The binder, an antibody Fv, covered a surface of strands and loops on a PAAR domain-containing protein from Betaproteobacteria. This surface mixed acidic and basic side chains with small polar residues, cysteines and a few hydrophobic groups. All structures and binding outcomes described here were computed, and none was measured experimentally.

Target sequence: MIERFVITEGATTTANGKVTAASSDRWINDARVALEGDPVDCPACHSAGVIRLDGPRLSDTVDGKEVALSNDLCICKCSPPPRLVASQSFVCQTIDAD

Starting design: VH: QVQLQQPGTDLVKPGASVKLSCKASGYKFTVFLMHWVKQRPGQGLEWIGNIYPYKDGINQNEKFKNKATLTVDKSSSTAYMHLSSLTSEDSAVYYCAIDLGFFLYWGQGTTLTVSS VL: DIVMTQSQKFMSTSVGDRVSVTCKASQNVRNYVAWYQQKPGQSPKALIYSASKRASGVPDRFTGSGSGTDFTLTISDVQSEDLTEYFCEQDSTQTITFGGGTKLEIK

Computed backbone of the complex, before any changes:
Amino acid sequence: MIERFVITEGATTTANGKVTAASSDRWINDARVALEGDPVDCPACHSAGVIRLDGPRLSDTVDGKEVALSNDLCICKCSPPPRLVASQSFVCQTIDAD
Amino acid sequence: QVQLQQPGTDLVKPGASVKLSCKASGYKFTVFLMHWVKQRPGQGLEWIGNIYPYKDGINQNEKFKNKATLTVDKSSSTAYMHLSSLTSEDSAVYYCAIDLGFFLYWGQGTTLTVSS
Amino acid sequence: DIVMTQSQKFMSTSVGDRVSVTCKASQNVRNYVAWYQQKPGQSPKALIYSASKRASGVPDRFTGSGSGTDFTLTISDVQSEDLTEYFCEQDSTQTITFGGGTKLEIK
Repeated sequence: MIERFVITEGATTTANGKVTAASSDRWINDARVALEGDPVDCPACHSAGVIRLDGPRLSDTVDGKEVALSNDLCICKCSPPPRLVASQSFVCQTIDAD
Repeated sequence: QVQLQQPGTDLVKPGASVKLSCKASGYKFTVFLMHWVKQRPGQGLEWIGNIYPYKDGINQNEKFKNKATLTVDKSSSTAYMHLSSLTSEDSAVYYCAIDLGFFLYWGQGTTLTVSS
Repeated sequence: DIVMTQSQKFMSTSVGDRVSVTCKASQNVRNYVAWYQQKPGQSPKALIYSASKRASGVPDRFTGSGSGTDFTLTISDVQSEDLTEYFCEQDSTQTITFGGGTKLEIK
């Protein structure tokens, strides 16, 4: 059983980054839900990254783009890429890993 | 609504410098990387580098380290590329392109001609 | 640097045919590959992103496939306007590299 929480604008990364815009029209409280491809500020490599999917998930799309989840990747200059950290605990996917 | 406006042509003499512009609109300029790409006649595409407007962070192809300087003016949402010590090898179409996370959206390019 | 290789610079085809353009990466780029079409005198336009997803407004006859190191753009039912040049591109590390291009020509 794996819980993966939905990423919203303003969520952080393991490299102290931040999701700087979210392209969906879906909200959790007062923050927009982020999708694959949304931009992330990365202070560790002094650049921007983009959200890329990693790991098991239930399909959940907005306009053909998957909703970003905790532990998804921030593809920037860092190696290895930083991971997204959820900033909310109200909405998650519960995924059976086996 | 995303637009990248580049001047169509520029003609310069060898040994001179030029500052190419790319005016952006229709998106949040500061949060996306702006790329520059070179295309010589009959040749492929060469990535020059990118700039992160929010922090002026630059990631650049080593081949262009001493040729191209990337800057932005956030107040006008305009990216610039300064090319120095121009030679005939610098005659090319130069594109700005915005990184939308999946693929590049391209300006129409500036054709630079370096000729005596 | 990651090298993207399009082994065929020119390919001959006819209207109505199926043609496949290939691209090989020098190392694993996952599915972070895009395909661009470039007509003479125009800037590149995106066709495919994430190796297999069609960009908005791109006709169904364009399909992409592959992952890791081997990627293919397939054009079914080739139209006369498709007889132009195609580039693959990778952005897995934010150092972008392009394939050398493949030009489709009338047979």

Binder residues are labelled HC (heavy chain) or LC (light chain) and numbered sequentially along each chain; residues without a chain label belong to the target. In the starting model, CDR-H1 lay against Thr20, Pro39 and Ala48, while HC Tyr52 and HC Lys55 of CDR-H2 converged on Asp41. The light chain formed salt bridges with Glu36 and Arg52.

## Mutant 1

The HC Leu33Asp + HC Gly57Ala + LC Lys53Glu + LC Ser92Ala mutant was predicted to bind better than the starting design, and all four mutations were kept. In CDR-H1, HC Leu33 had rested on Ala48, whereas the aspartate lay against Ser47 and hydrogen-bonded to the Ala48 backbone. The added methyl group of HC Ala57 met His46. The charge reversal at LC position 53 removed a salt bridge with Glu36, and LC Ala92 remained peripheral.

The binder also shifted, so that CDR-H3 lost contacts with Glu36, Arg52 and Lys65 while HC Lys28 reached Glu9. A closer fit along His46 to Ala48 may have outweighed the losses, although no single mutation could be credited.

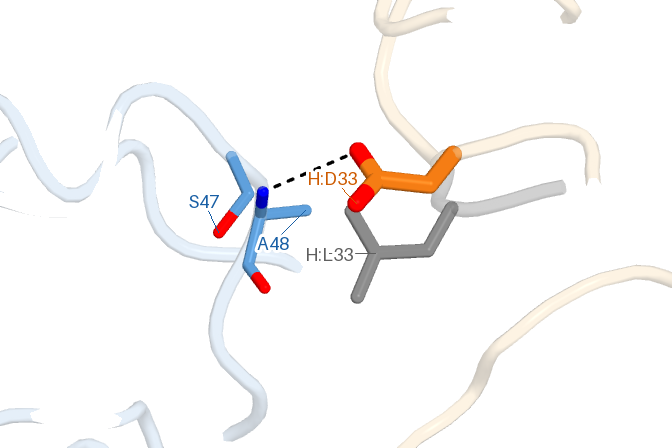
HC Leu33Asp beside Ser47 and Ala48, with the old side chain in gray, the new one in orange and target residues in blue. Dashes in these pictures mark polar contacts in a single prediction; some don't hold up in repeat predictions, and the text doesn't count them.

## Mutant 2

The predicted effect of HC Tyr54Ile + LC Tyr49Trp on affinity was strongly detrimental, and the pair was discarded. HC Tyr54 in CDR-H2 had hydrogen-bonded to Lys18 and lain against Thr20 and Asp41, while the framework residue LC Tyr49 had contacted Arg52. The mutant could not be placed reliably on the target. Isoleucine lacks both the ring and the hydroxyl of tyrosine, which may have contributed.

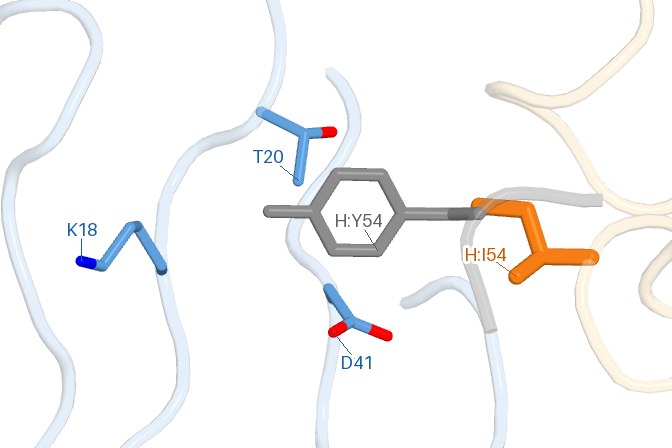
HC Tyr54Ile with target Lys18, Thr20 and Asp41.

## Mutant 3

HC Tyr54Arg + HC Asn59Glu was expected to weaken binding greatly and was not retained. The arginine still touched Asp41 but lost the tyrosine's contacts with Thr20 and the like-charged Lys18. HC Glu59 formed a salt bridge with Lys77, where the asparagine had only grazed Cys45 and His46. The binder moved, however, and CDR-L1 lost hydrogen bonds to Ser79 and the Cys76 backbone. The new ion pair apparently could not make up for these losses.

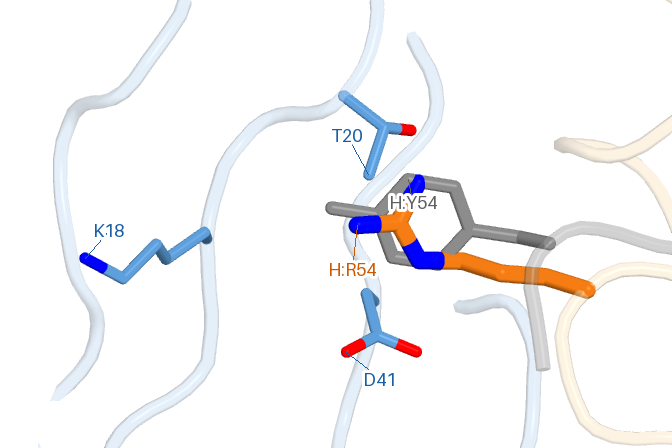
HC Tyr54Arg with target Lys18, Thr20 and Asp41.

## Mutant 4

When LC Tyr49Trp was applied alone, modelled binding weakened, so the tyrosine stayed. Both rings lay against Arg52, and HC Val31 gained a contact with Ala21, leaving the decline unexplained by the contacts. The penalty was smaller than in mutant 2, suggesting that HC Tyr54Ile had added to the loss there.

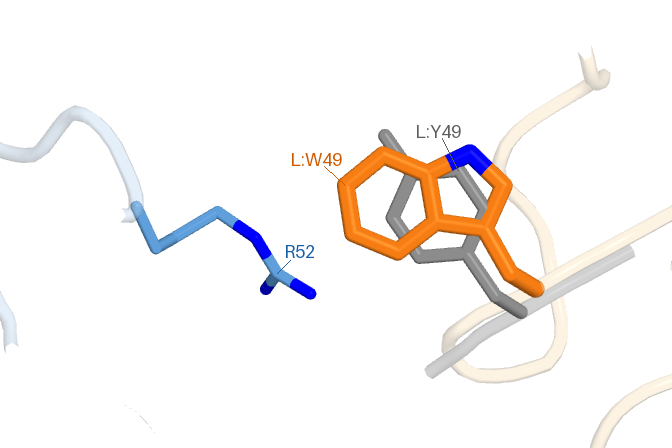
LC Tyr49Trp beside target Arg52.

## Mutant 5

The HC Lys55Arg mutant performed better in the prediction than the best design so far and replaced it. The lysine had formed a salt bridge with Asp41. Arginine preserved that bridge and also packed against Asp41 and Pro43. Its broad, flat guanidinium group probably supplied more contact surface while keeping the charge that suited the aspartate.

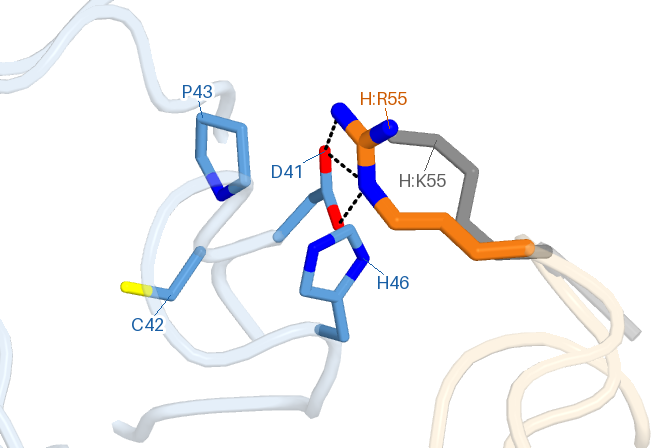
HC Lys55Arg with target Asp41, Cys42, Pro43 and His46.

## Mutant 6

With HC Arg55Asn, the binder was expected to bind far less tightly, and arginine was retained. The short, neutral asparagine made no lasting contact, giving up both the Asp41 salt bridge and the packing against Pro43. Together with mutant 5, this suggested that the position needed a positive charge on a long side chain.

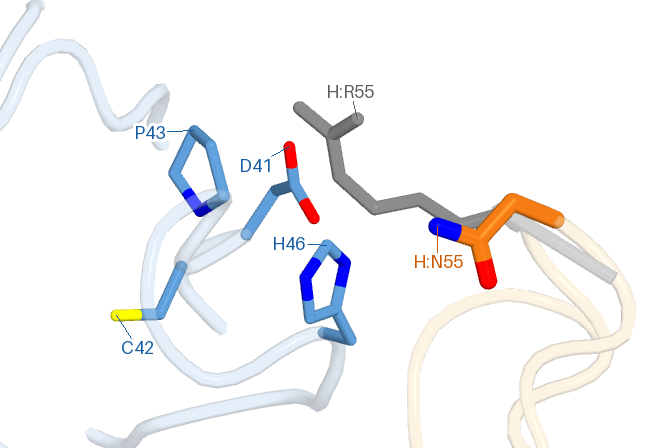
HC Arg55Asn with target Asp41, Cys42, Pro43 and His46.

## Mutant 7

The HC Phe32Tyr + HC Tyr52Ile mutant was predicted to bind far worse and was dropped. HC Phe32 had rested on Pro39. HC Tyr52 had hydrogen-bonded to Asp41 while packing against that residue, His46, Ser47 and Ala48. No dependable complex emerged for the mutant. A branched aliphatic side chain seemed unlikely to reproduce the contacts of HC Tyr52, but the two mutations were not separated.

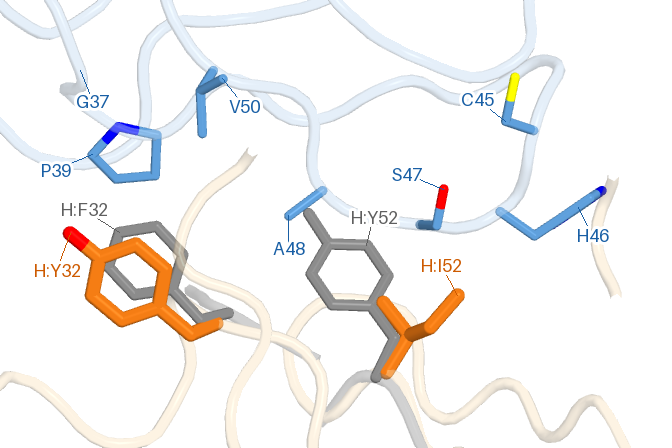
HC Tyr52Ile and HC Phe32Tyr, overlaid on the earlier design's pose, with target Pro39, His46, Ser47 and Ala48.

## Mutant 8

The computed effect of HC Tyr54Pro + LC Tyr32Phe + LC Ser50Lys + LC Thr93Ser on affinity was severely detrimental, and none was carried forward. Proline removed the side chain that had met Lys18, Thr20 and Asp41, and phenylalanine lacked the hydroxyl available for bonding to the Cys76 backbone. LC Ser50 and LC Thr93 had only skimmed Arg52 and Lys77, respectively, although a lysine near Arg52 might have been repelled. The mutant's position on the target was uncertain, so these explanations remained conjectural.

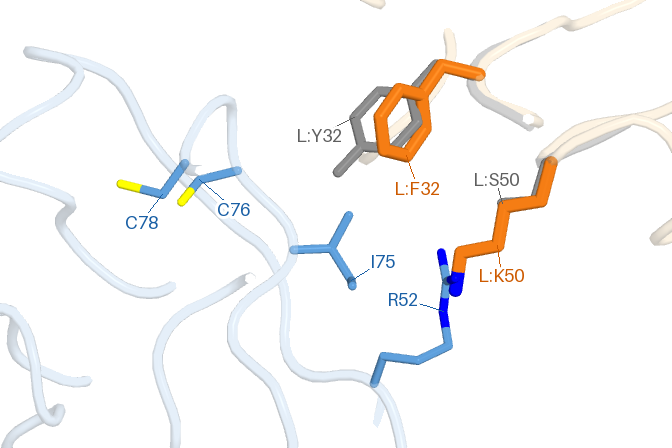
LC Tyr32Phe and LC Ser50Lys, overlaid on the earlier design's pose, with target Arg52, Ile75, Cys76 and Cys78.

## Mutant 9

HC Tyr52Phe was expected to weaken binding and was not adopted. The ring still lay against His46, Ser47 and Ala48, but both the hydrogen bond and the packing with Asp41 disappeared. Because the two side chains differ only by a hydroxyl, the comparison indicated that this group contributed in its own right.

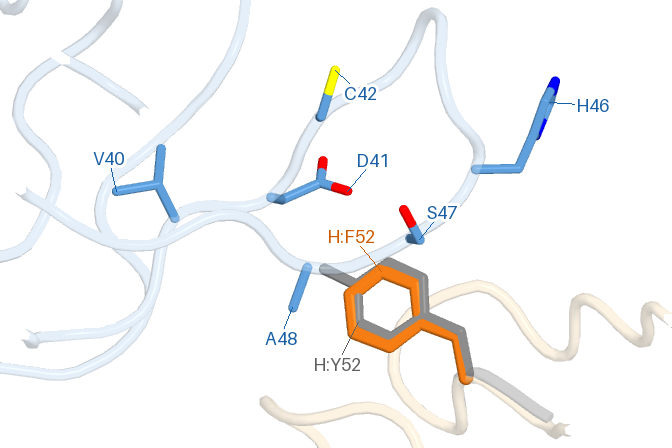
HC Tyr52Phe with target Asp41, His46, Ser47 and Ala48.

## Mutant 10

When LC Tyr49Trp + LC Asp91Ser was applied, predicted binding stayed about the same, and the best design so far was unchanged. The tryptophan lay against Gly64 and Lys65, whereas the tyrosine had by this stage only brushed Arg52. In CDR-L3, LC position 91 exchanged its salt bridge and backbone hydrogen bond with Lys77 for a backbone hydrogen bond with Arg52. As the binder shifted, HC Asn59 bonded to Lys77 and HC Gly101 to Arg52, while HC Asp33 left Ser47 and Ala48. Gains and losses appeared to cancel.

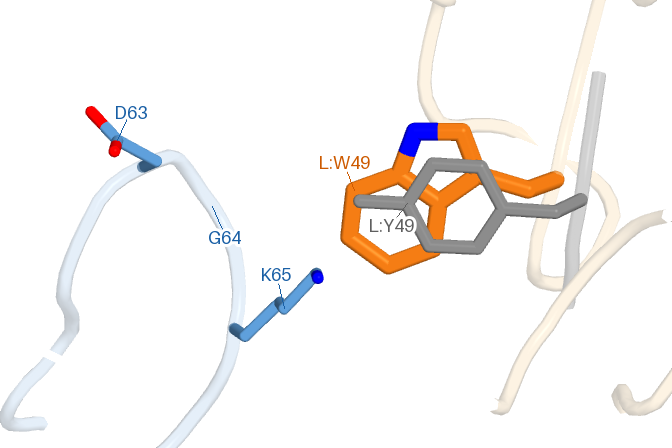
LC Tyr49Trp with target Asp63, Gly64 and Lys65, the earlier binder overlaid on the new pose.

## Mutant 11

The HC Tyr52Asn + LC Thr93Trp mutant performed far worse in the prediction than the best design so far and was set aside. No convincing binding orientation was found. Asparagine was probably too short to span Asp41 and the His46 to Ala48 segment as tyrosine had. LC Thr93 had scarcely reached Lys77, but a penalty from the bulky tryptophan could not be excluded.

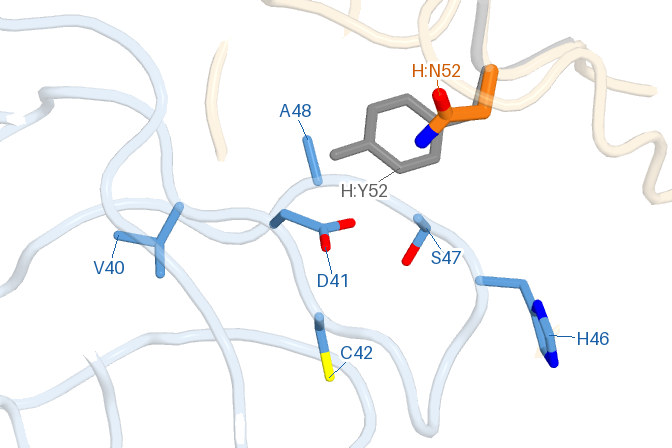
HC Tyr52Asn, overlaid on the earlier design's pose, with target Asp41, His46, Ser47 and Ala48.

## Mutant 12

With HC Tyr52Trp, the binder was expected to bind much less tightly, and tyrosine was kept. This mutation alone was enough to leave the model without a well-defined complex. Aromatic character was therefore insufficient: the larger indole presumably fitted poorly against His46, Ser47 and Ala48, and it offered no equivalent of the hydroxyl directed at Asp41.

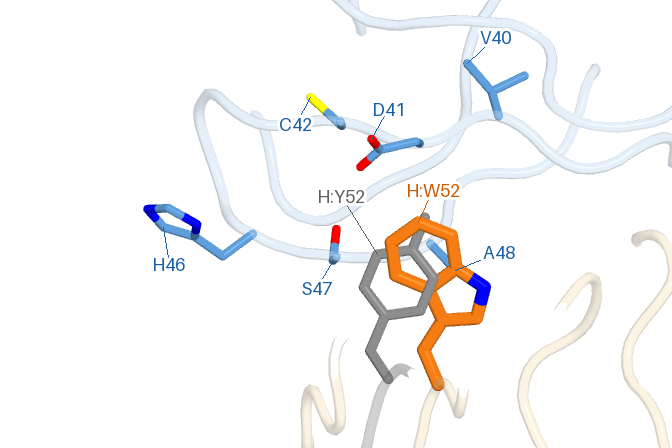
HC Tyr52Trp with target Asp41, His46, Ser47 and Ala48.

## Mutant 13

The HC Phe32Met + LC Tyr32His mutant showed no clear gain or loss in predicted binding and was not carried forward. Methionine gave up the phenylalanine's contact with Pro39, and histidine stayed near Cys76 without the tyrosine's hydrogen bond to its backbone. Elsewhere, HC Phe102 settled against Val50 and Arg52, and LC Gln94 bonded to the Cys45 backbone. These additions may have compensated, and neither original side chain appeared indispensable.

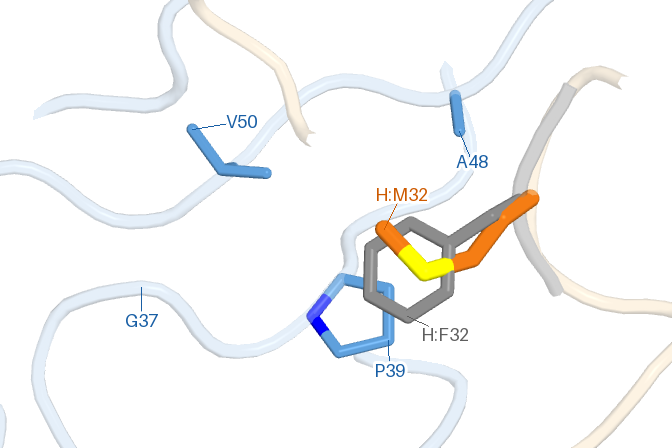
HC Phe32Met with target Gly37, Pro39, Ala48 and Val50.

## Mutant 14

The modelled effect of HC Tyr52Arg + HC Ala57Met on affinity was highly detrimental, and the pair was rejected. Both original residues had touched His46, with the tyrosine also engaging Asp41, Ser47 and Ala48. The new contacts could not be determined with confidence. Two long, flexible side chains may have crowded this part of CDR-H2, even though arginine was complementary in charge to Asp41.

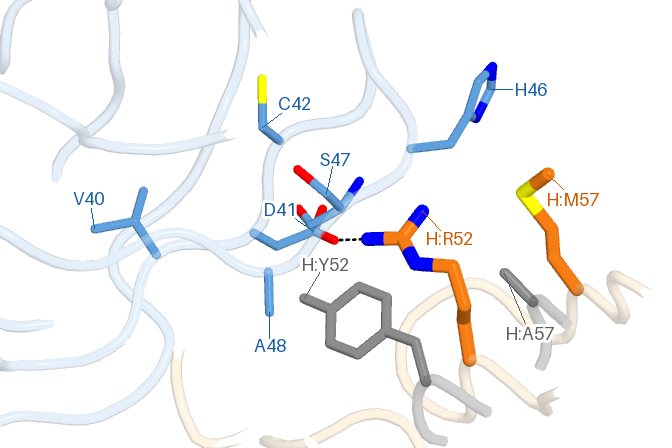
HC Tyr52Arg and HC Ala57Met with target Asp41, His46, Ser47 and Ala48.

## Mutant 15

LC Tyr49Asp + LC Ile96Val was expected to improve binding, and this mutant became the best design so far. Like the tyrosine, LC Asp49 made only marginal contact with Arg52, and LC position 96 in CDR-L3 had no persistent contact before or after. New hydrogen bonds arose elsewhere, from LC Arg30 to the Cys78 backbone and from LC Gln94 to the Cys45 backbone. Direct contacts at the mutated sites thus did not explain the gain. Attraction between the aspartate and Arg52, or a small adjustment of the light-chain loops, may have contributed.

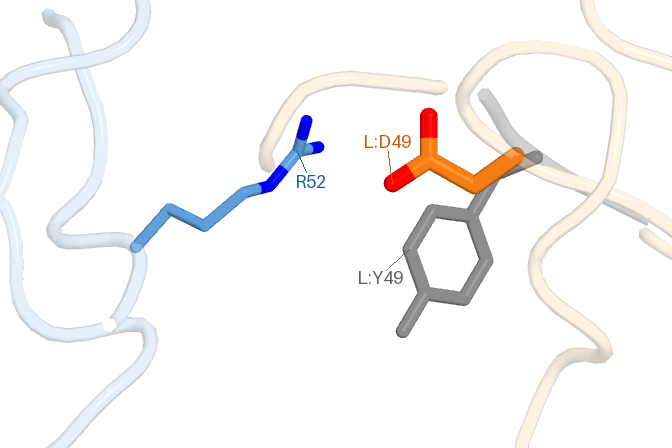
LC Tyr49Asp beside target Arg52.

## Mutant 16

When HC Val31Met + HC Phe32Met + HC Tyr52His + HC Gly101Ile was applied, computed binding weakened sharply, and the set was discarded. HC Val31 and HC Phe32 had covered Pro39, and HC Gly101 in CDR-H3 had lightly touched Val50. No trustworthy arrangement was obtained for the mutant. Given mutants 9 and 12, loss of HC Tyr52 was a plausible cause, although added bulk at HC positions 31 and 101 could also have mattered.

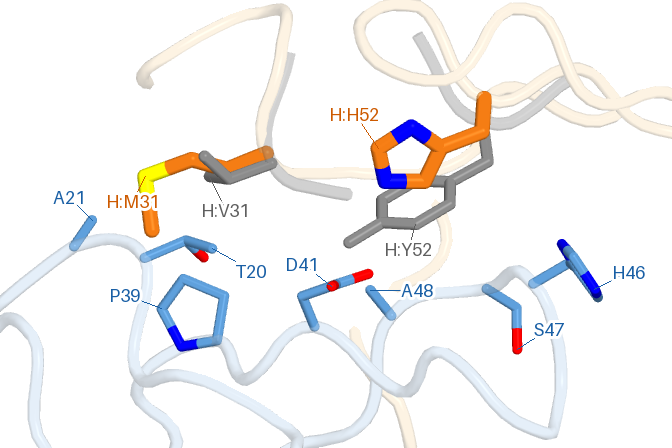
HC Tyr52His and HC Val31Met, overlaid on the earlier design's pose, with target Thr20, Pro39, Asp41 and His46.

## Mutant 17

The HC Val31Ser + HC Asp33Ser mutant was predicted to perform worse than the best design so far and was not kept. HC Ser31 preserved the contact with Pro39 and replaced the valine's packing against Thr20 with a hydrogen bond. HC Ser33 lost the aspartate's hold on Ser47 and the Ala48 backbone, and HC Ala57 parted from His46. Loosening along this segment was a likely explanation, though neither mutation was tested alone.

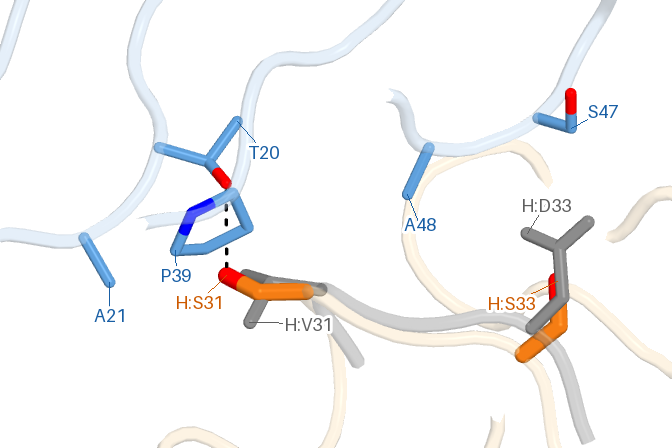
HC Val31Ser and HC Asp33Ser with target Thr20, Pro39, Ser47 and Ala48.

## Mutant 18

With HC Tyr52His + HC Tyr54Phe, the binder was expected to bind far less tightly, and both tyrosines were retained. Both had contacted Asp41, and HC Tyr54 had also rested on Thr20. Although the replacements were aromatic, the model gave no reliable placement. HC Tyr54 no longer hydrogen-bonded to Lys18 in this background, so the shorter reach of histidine at HC position 52 seemed the likelier cause, but it was not isolated.

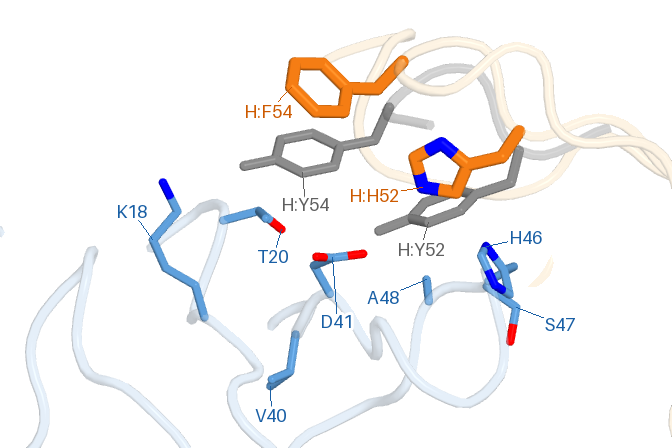
HC Tyr52His and HC Tyr54Phe, overlaid on the earlier design's pose, with target Lys18, Thr20, Asp41 and His46.

## Final design and target preferences

Mutant 15 was the best design overall and was predicted to bind far better than the starting Fv. Built up through mutants 1, 5 and 15, it carried HC Leu33Asp + HC Lys55Arg + HC Gly57Ala + LC Tyr49Asp + LC Lys53Glu + LC Ser92Ala + LC Ile96Val.

Final sequence: VH: QVQLQQPGTDLVKPGASVKLSCKASGYKFTVFDMHWVKQRPGQGLEWIGNIYPYRDAINQNEKFKNKATLTVDKSSSTAYMHLSSLTSEDSAVYYCAIDLGFFLYWGQGTTLTVSS VL: DIVMTQSQKFMSTSVGDRVSVTCKASQNVRNYVAWYQQKPGQSPKALIDSASERASGVPDRFTGSGSGTDFTLTISDVQSEDLTEYFCEQDATQTVTFGGGTKLEIK

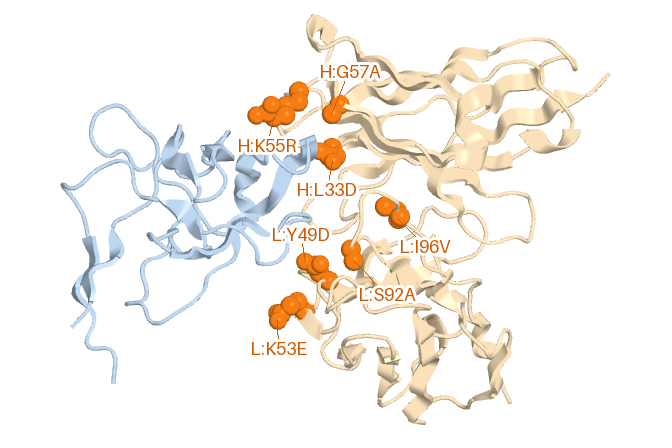
The final complex, with the target in pale blue, the binder in pale orange and side chains that differ from the start as orange spheres.

The predictions favored an interface centred on CDR-H2, facing Asp41 and the His46 to Ala48 segment. The clearest preferences were for tyrosine at HC position 52, supplying both a ring and a hydroxyl, and for a long cationic side chain at HC position 55, with arginine ahead of lysine. Combined mutations gave less direct support to tyrosine at HC position 54, aspartate at HC position 33 for bonding to the Ala48 backbone, and a small alanine at HC position 57 against His46.

Around this core, hydrophobic HC Val31 and HC Phe32 covered Pro39, LC Asp91 paired with Lys77, and polar light-chain residues bonded to the backbones of Cys45, Cys76 and Cys78. Parts of this rim seemed more adaptable, since HC Phe32, LC Tyr32 and LC Asp91 were each replaced without a net predicted loss when other contacts formed. At LC position 49, aspartate was favored together with LC Val96, whereas tryptophan alone was not. The predictions argued against replacing either CDR-H2 tyrosine, placing a short neutral residue at HC position 55, or trading core contacts for a new salt bridge elsewhere.